# Minibinder variants against rhodocoxin

The target is rhodocoxin from Pseudomonadota.

Target sequence: MPGVTVILREGEAVAVEAEIGVSMMEAIRNAGIDEVVALCGGSCSCATCHVFVEEGAEALPEMGADEADMLECSLYRQPNSRLSCQLPVTAATAGLVVRIAPEE

Starting minibinder: GLEALERFLREHGEHDLVRIARENLSEESRGRMEKIFPKQMAALGEPMSERDIVATLRRAILRLAIKEQ

Predicted starting complex, target first:
């Protein structure tokens, strides 16, 4: 299981062992990290899974139009913003570091 | 256009949000809302409630309006 680092809103870094084949949002939720709410369940119709990619962005797919539209509605959008529901866990995502965006 | 979204918001008592969406959003931002709303309605019942959809629309409309000040 690839290891991913999740930085919580207060700054704590949590090591998560992520299952290949789920989304990063699911991996974070399955690790018991409730700061990612996942209101829409990953349908890209909310922004409650918003994260900043601190390391490992090269392993991630390009941002789709729906993801970009949702992120445009966020006050906290940064160049490294992604919706974690759109980020698949693969072997290549080992060592990914994400930081949970401020609550919106 | 936005008629379906506006009707949904009015049915939930969000008359101020309808006004903001009409008066304070650019044509581009209204276009974003037109794309987002049907996807939210497709998520209705699994997992989003109508209340969840209203809350998401409120945040999106208000944030876009703020960016366009």
């Amino acid at each position: 299981m690839p290891g991913v680092t999740v930085i919580l809103r207060e700054g704590e870094a949590v090591a998560v062992e992520a299952e290949i084949g789920v989304s990063m949002m699911e991996a974070i939720r399955n690790a018991g990290i409730d700061e990612v709410v996942a209101l829409c369940g990953g349908s890209c119709s909310c922004a409650t899974c918003h994260v900043f990619v601190e390391e490992g962005a090269e392993a991630l797919p390009e941002m789709g139009a729906d993801e970009a539209d949702m992120l445009e509605c966020s006050l906290y959008r940064q160049p490294n913003s992604r919706l974690s529901c759109q980020l698949p866990v693969t072997a290549a995502t080992a060592g990914l570091v994400v930081r949970i965006a401020p609550e919106e | 256009g936005l008629e379906a979204l506006e009707r949904f918001l009015r049915e939930h008592g969000e008359h101020d949000l309808v006004r903001i969406a009409r008066e304070n959003l650019s044509e581009e931002s209204r276009g974003r809302m037109e794309k987002i709303f049907p996807k939210q309605m497709a998520a209705l019942g699994e997992p989003m409630s109508e209340r969840d959809i209203v809350a998401t629309l409120r945040r999106a409309i208000l944030r876009l309006a703020i960016k366009e000040q």

All structures and binding outcomes described here are computed predictions, and none comes from an experiment.

## The binder's loop and helix 3

The first design changes Met48 to Val, in the loop between the binder's helices 3 and 4, and is predicted to bind more weakly than the start. Neither sequence can be placed reliably on the target, so no contacts explain the difference. The start remains the parent, the best design so far and the one that receives the next edit.

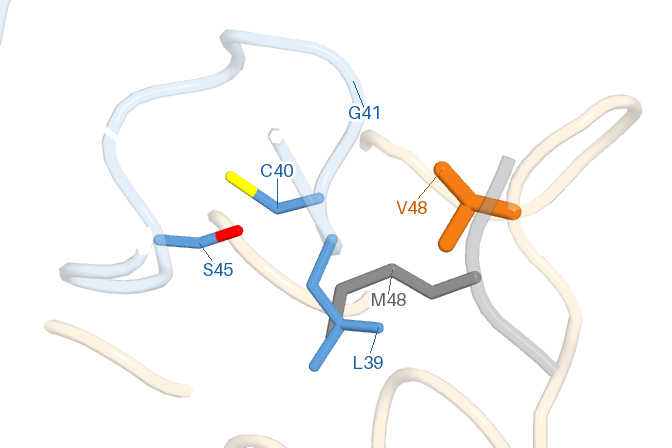
Met48 to Val near target Leu39, Cys40, Gly41 and Ser45, with the old side chain gray, the new one orange and target residues blue. Throughout, dashed lines are the polar contacts of just the one model drawn; the text follows the consensus of the predictions, so the two can differ.

Lys39 to Arg, in helix 3, is predicted to strengthen binding. The complex now has a well-defined arrangement, in which Arg39 lies against target Asp66, forms a salt bridge with it, and hydrogen-bonds to the target backbone at Cys44 and Asp66. Lysine carries the same charge, so the advantage probably comes from the guanidinium group, which can reach several acceptors across its broad edge. This design becomes the parent.

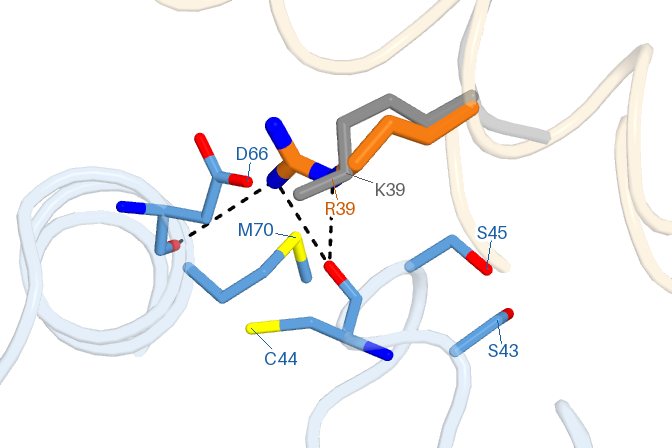
Lys39 to Arg, with target Ser43, Cys44, Ser45, Asp66 and Met70.

## Helix 4 and the neighboring loop

Pairing Met48 to Ile with Lys67 to Thr, near the end of helix 4, gives a design predicted to bind far worse. In the parent, Met48 rests against target Leu39 and Cys40, while Lys67 hydrogen-bonds to the backbone of target Glu72 and Ser74. The variant has no dependable placement. Both replacements are shorter and beta-branched and may fail to reach these partners, but their effects cannot be separated.

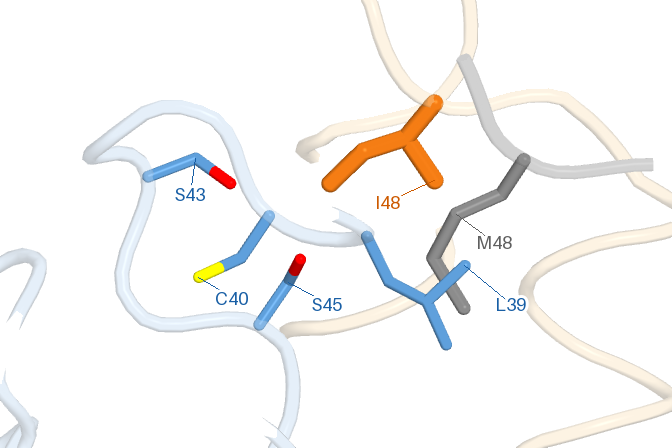
Met48 to Ile, with target Leu39, Cys40, Ser43 and Ser45.

Ala60 to Glu and Lys67 to Ser, both in helix 4, are together predicted to weaken binding greatly. The parent's Ala60 touches target Cys73, whereas the variant's position on the target is uncertain. A carboxylate may be unwelcome beside that cysteine on an already acidic surface, and serine may be too short for the backbone bonds that Lys67 makes. Either edit could be responsible.

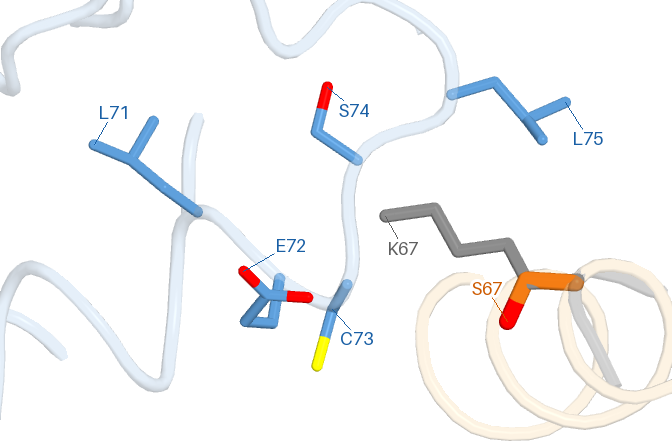
Lys67 to Ser, overlaid on the parent's pose, with target Leu71 through Leu75.

With Arg63 to His, also in helix 4, the design is predicted to bind much more weakly. Arg63 lies across target Cys73 and Leu75 and forms a salt bridge with target Glu104. With histidine, no clear binding mode emerges. Its rigid, polar ring may be a poor substitute for arginine's aliphatic stem, though this design alone cannot distinguish packing from charge.

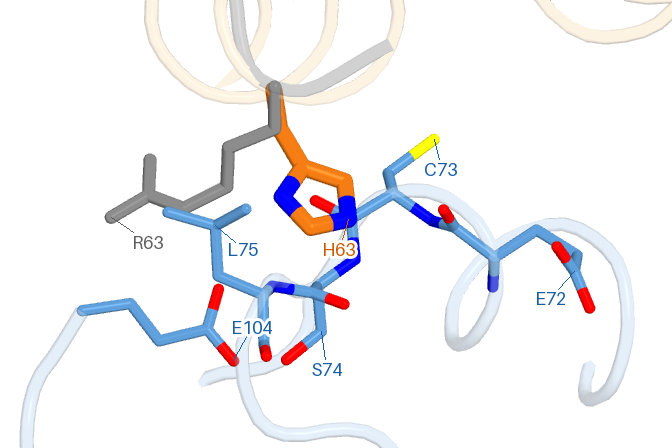
Arg63 to His, overlaid on the parent's pose, with target Cys73, Leu75 and Glu104 among the residues drawn.

## Helices 3 and 4 along target Asp69 to Leu75

Changing Arg32 to Ala in helix 3 is predicted to weaken binding sharply. Arg32 leans on target Asp69 and Glu72 and pairs its charge with Asp69. Alanine has neither the reach nor the charge for this acidic helical face, which plausibly explains why the complex is no longer well defined.

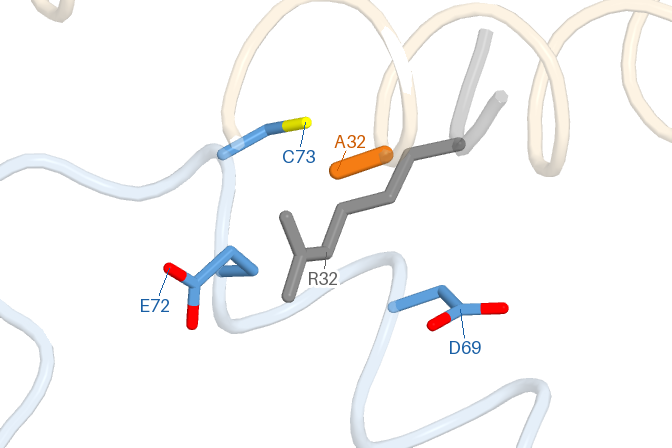
Arg32 to Ala, with target Asp69, Glu72 and Cys73.

Back in helix 4, Arg63 to Lys is predicted to bind worse than the parent. The docking becomes uncertain, so none of arginine's contacts with target Cys73, Leu75 and Glu104 can be assigned to lysine. A positive charge alone is apparently not enough at this position.

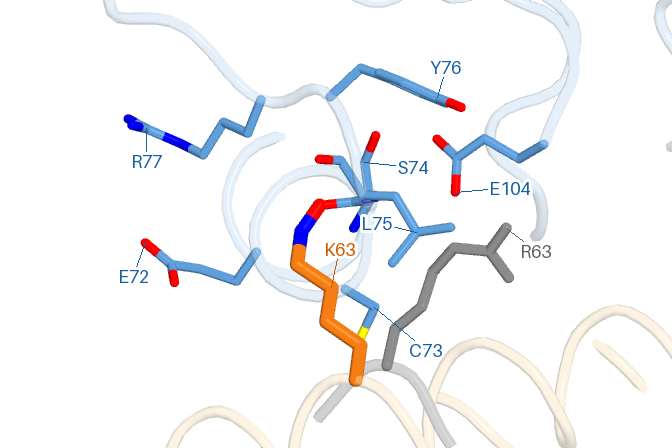
Arg63 to Lys, with target Glu72 through Arg77 and Glu104.

The design carrying Arg32 to Tyr is predicted to bind far more weakly. It has no reliable placement, and a neutral ring cannot reproduce the salt bridge to target Asp69. Since a small and a large uncharged residue both fare badly, position 32 seems to need its charge more than mere bulk.

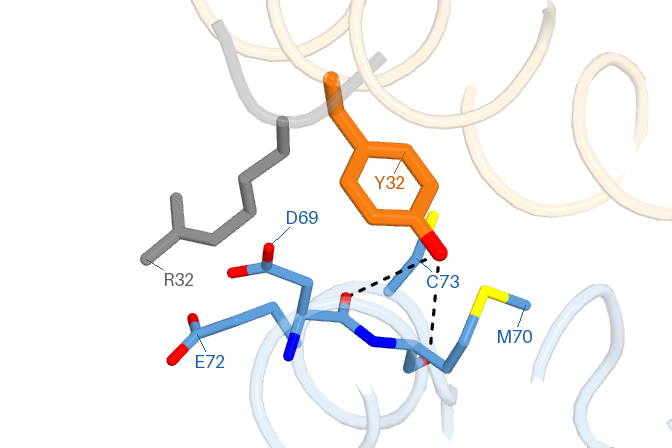
Arg32 to Tyr, with target Asp69, Met70, Glu72 and Cys73.

One turn along helix 3, Ile36 to Val is predicted to weaken binding. Ile36 sits against target Asp69 and Met70, while the valine design cannot be positioned with confidence. Valine is only one carbon smaller, which suggests that this contact depends on a close fit.

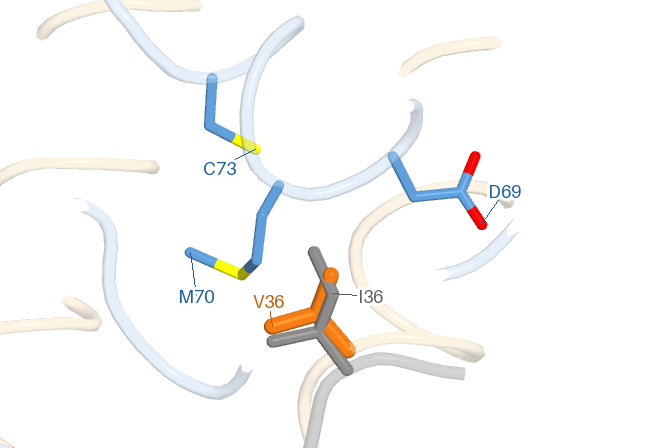
Ile36 to Val, with target Asp69, Met70 and Cys73.

Arg63 to Ile yields a design predicted to bind more tightly. Isoleucine gives up the salt bridge to target Glu104, keeps the contacts with Cys73 and Leu75, and adds one with Ser74. Taken with histidine and lysine, this implies that nonpolar fit against that stretch of the target matters more than charge. The new parent carries Arg39 and Ile63.

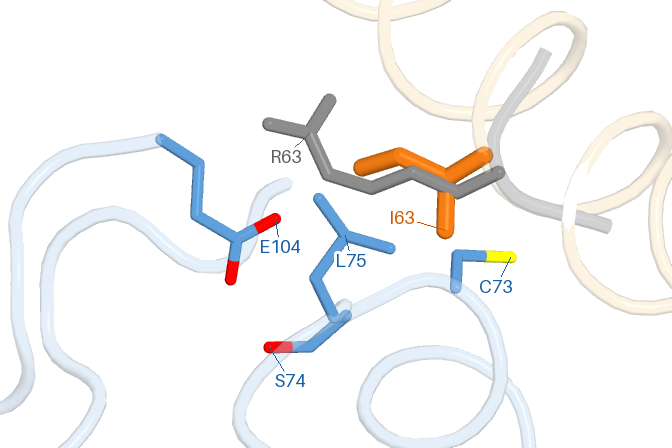
Arg63 to Ile, with target Cys73, Ser74, Leu75 and Glu104.

## The target's cysteine-rich loop and Asp69

The next design combines Gln40 to Leu in helix 3 with Pro47 to Gly in the binder's loop, and is predicted to bind worse. Leu40 still touches target Ser45 but cannot make glutamine's hydrogen bond to its backbone. Pro47 nestles against target Cys40 and Gly41, whereas glycine only grazes Leu39. Each edit removes an interaction, so neither can be singled out.

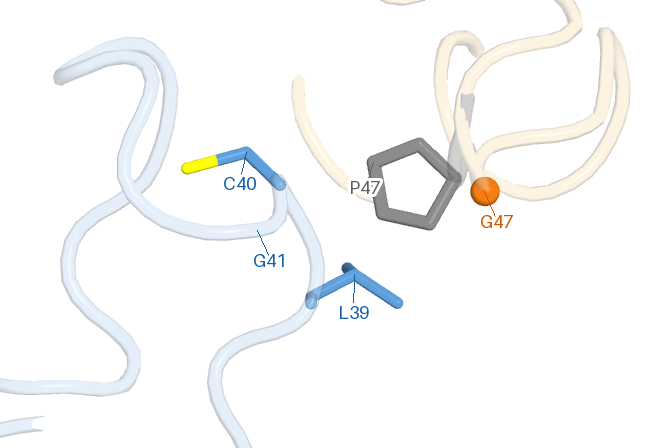
Pro47 to Gly, with target Leu39, Cys40 and Gly41.

Lys35 to Ile, in helix 3, is predicted to weaken binding by a wide margin. Lys35 forms a salt bridge with target Asp69, as Arg32 does, and with isoleucine the binder has no settled position. The likely cost is the loss of a charged partner for that carboxylate.

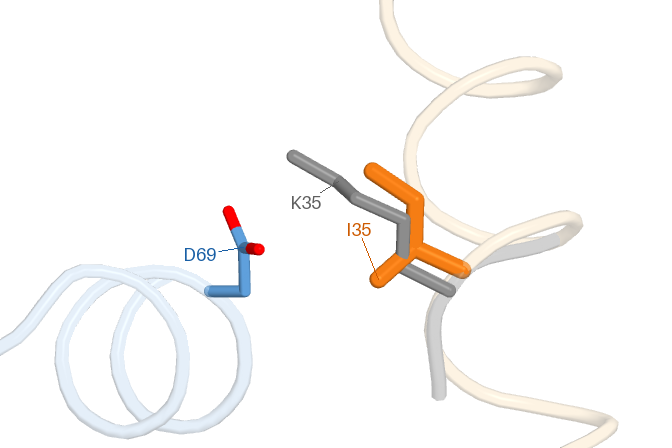
Lys35 to Ile, with target Asp69.

At the same position, Lys35 to Arg is predicted to bind better. The salt bridge to target Asp69 persists, and binder Leu64 now touches target Glu72. Arginine may pair with the carboxylate in a more favorable geometry, though its own contacts do not show why it outperforms lysine. Arg35 joins Arg39 and Ile63 in the parent.

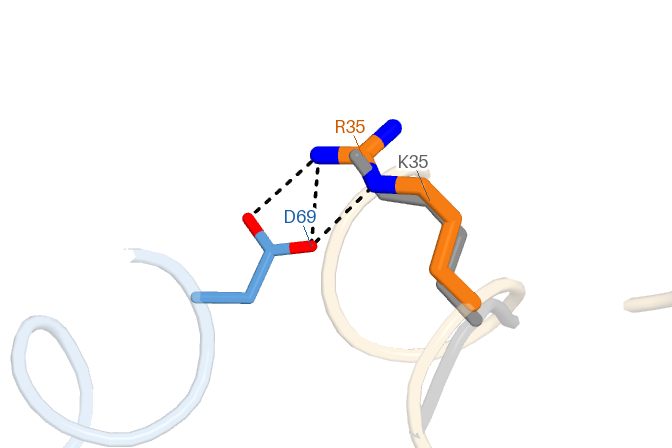
Lys35 to Arg, with target Asp69.

In the binder's loop, Pro47 to Ser is predicted to weaken binding. Serine stays against target Cys40 and adds hydrogen bonds to the backbone of Leu39 and Cys40. However, the contact with target Gly41 disappears, as does a hydrogen bond from the backbone of binder Arg39 to target Ser45. Proline's ring may hold the loop in a shape that is worth more than the added bonds.

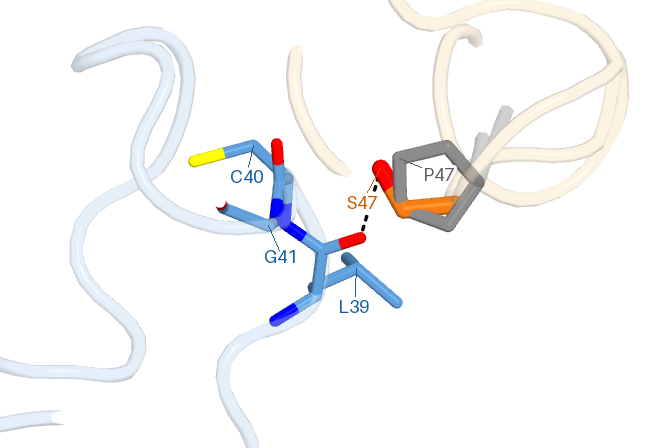
Pro47 to Ser, with target Leu39, Cys40 and Gly41.

When Gln40 to Lys accompanies Pro47 to Ile, the design is predicted to bind more weakly. Lys40 preserves glutamine's contacts with target Ser45, while Ile47 touches target Cys40 but not Gly41. Binder Arg39 again loses its backbone bond to Ser45, and binder Thr56 leaves target Cys46. The resemblance to the serine design hints at a role for proline, although Lys40 may also contribute.

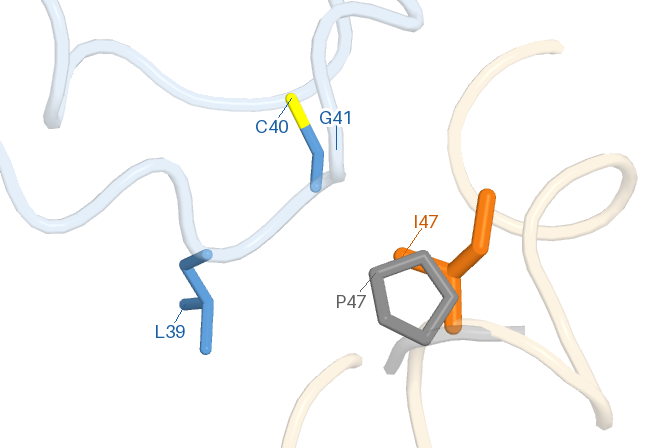
Pro47 to Ile, with target Leu39, Cys40 and Gly41.

## The middle of helix 4

Arg59 to Lys and Ala60 to Met are together predicted to strengthen binding. Where Arg59 simply rests against target Glu104, Lys59 hydrogen-bonds to its backbone. Met60 keeps alanine's contact with target Cys73 and extends to Met70, a reasonable setting for a flexible, nonpolar side chain. Elsewhere, binder Arg39 gains a hydrogen bond to the backbone of target Ser43, the backbone of binder Gln40 bonds to target Ser45, and binder Leu64 loses its contact with target Glu72. The benefit cannot be assigned to either edit alone, and both are kept.

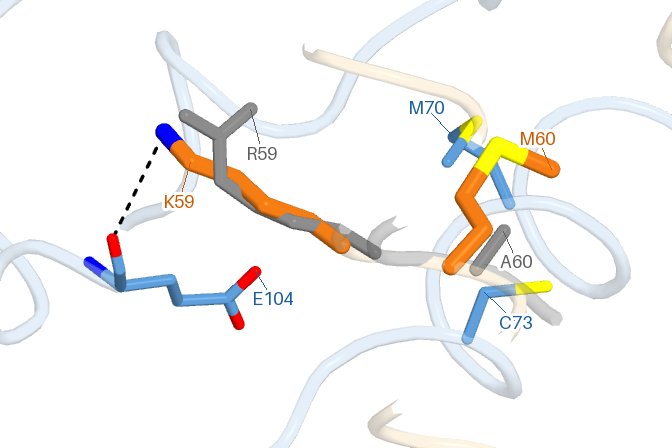
Arg59 to Lys and Ala60 to Met, with target Met70, Cys73 and Glu104.

## The whole interface

The best design of the series carries Arg35, Arg39, Lys59, Met60 and Ile63. It is predicted to bind far more tightly than the start, and its interface is modelled with confidence.

Its sequence: GLEALERFLREHGEHDLVRIARENLSEESRGRMERIFPRQMAALGEPMSERDIVATLRKMILILAIKEQ

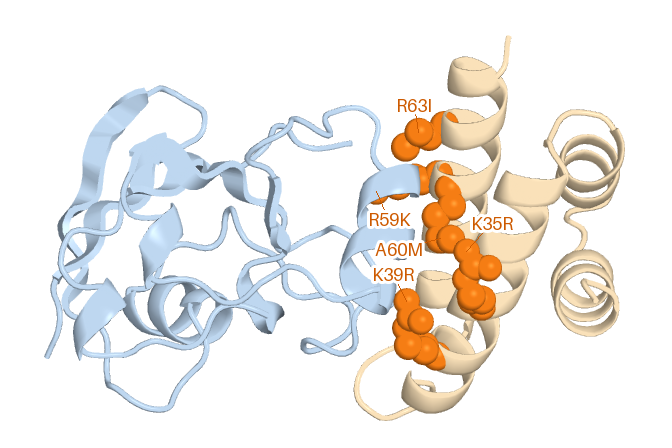
The final complex, with the target pale blue, the binder pale orange and the side chains that differ from the start as orange spheres.

On binder helix 3, the predictions favor arginines facing the target's acidic helix: Arg32 and Arg35 for Asp69, and Arg39 for Asp66 and the backbone of the cysteine-rich loop. Between them, position 36 prefers isoleucine to valine against target Met70. The binder's loop does best with Pro47 and Met48 covering target Leu39 to Gly41. Nearby, binder Gln40 hydrogen-bonds to target Ser45, though it is never edited alone.

On helix 4, the predictions favor nonpolar side chains around target Cys73, namely Ile63 and, on the evidence of a paired edit, Met60. Binder Lys59 and Lys67 reach the target backbone at Glu104 and Glu72, respectively, but their individual worth is untested.

The predictions argue against uncharged residues at 32 or 35, histidine or lysine at 63, valine at 36 or 48, and replacing Pro47. Glutamate at 60 and short side chains at 67 also look unfavorable, although they appear only in combination with other edits.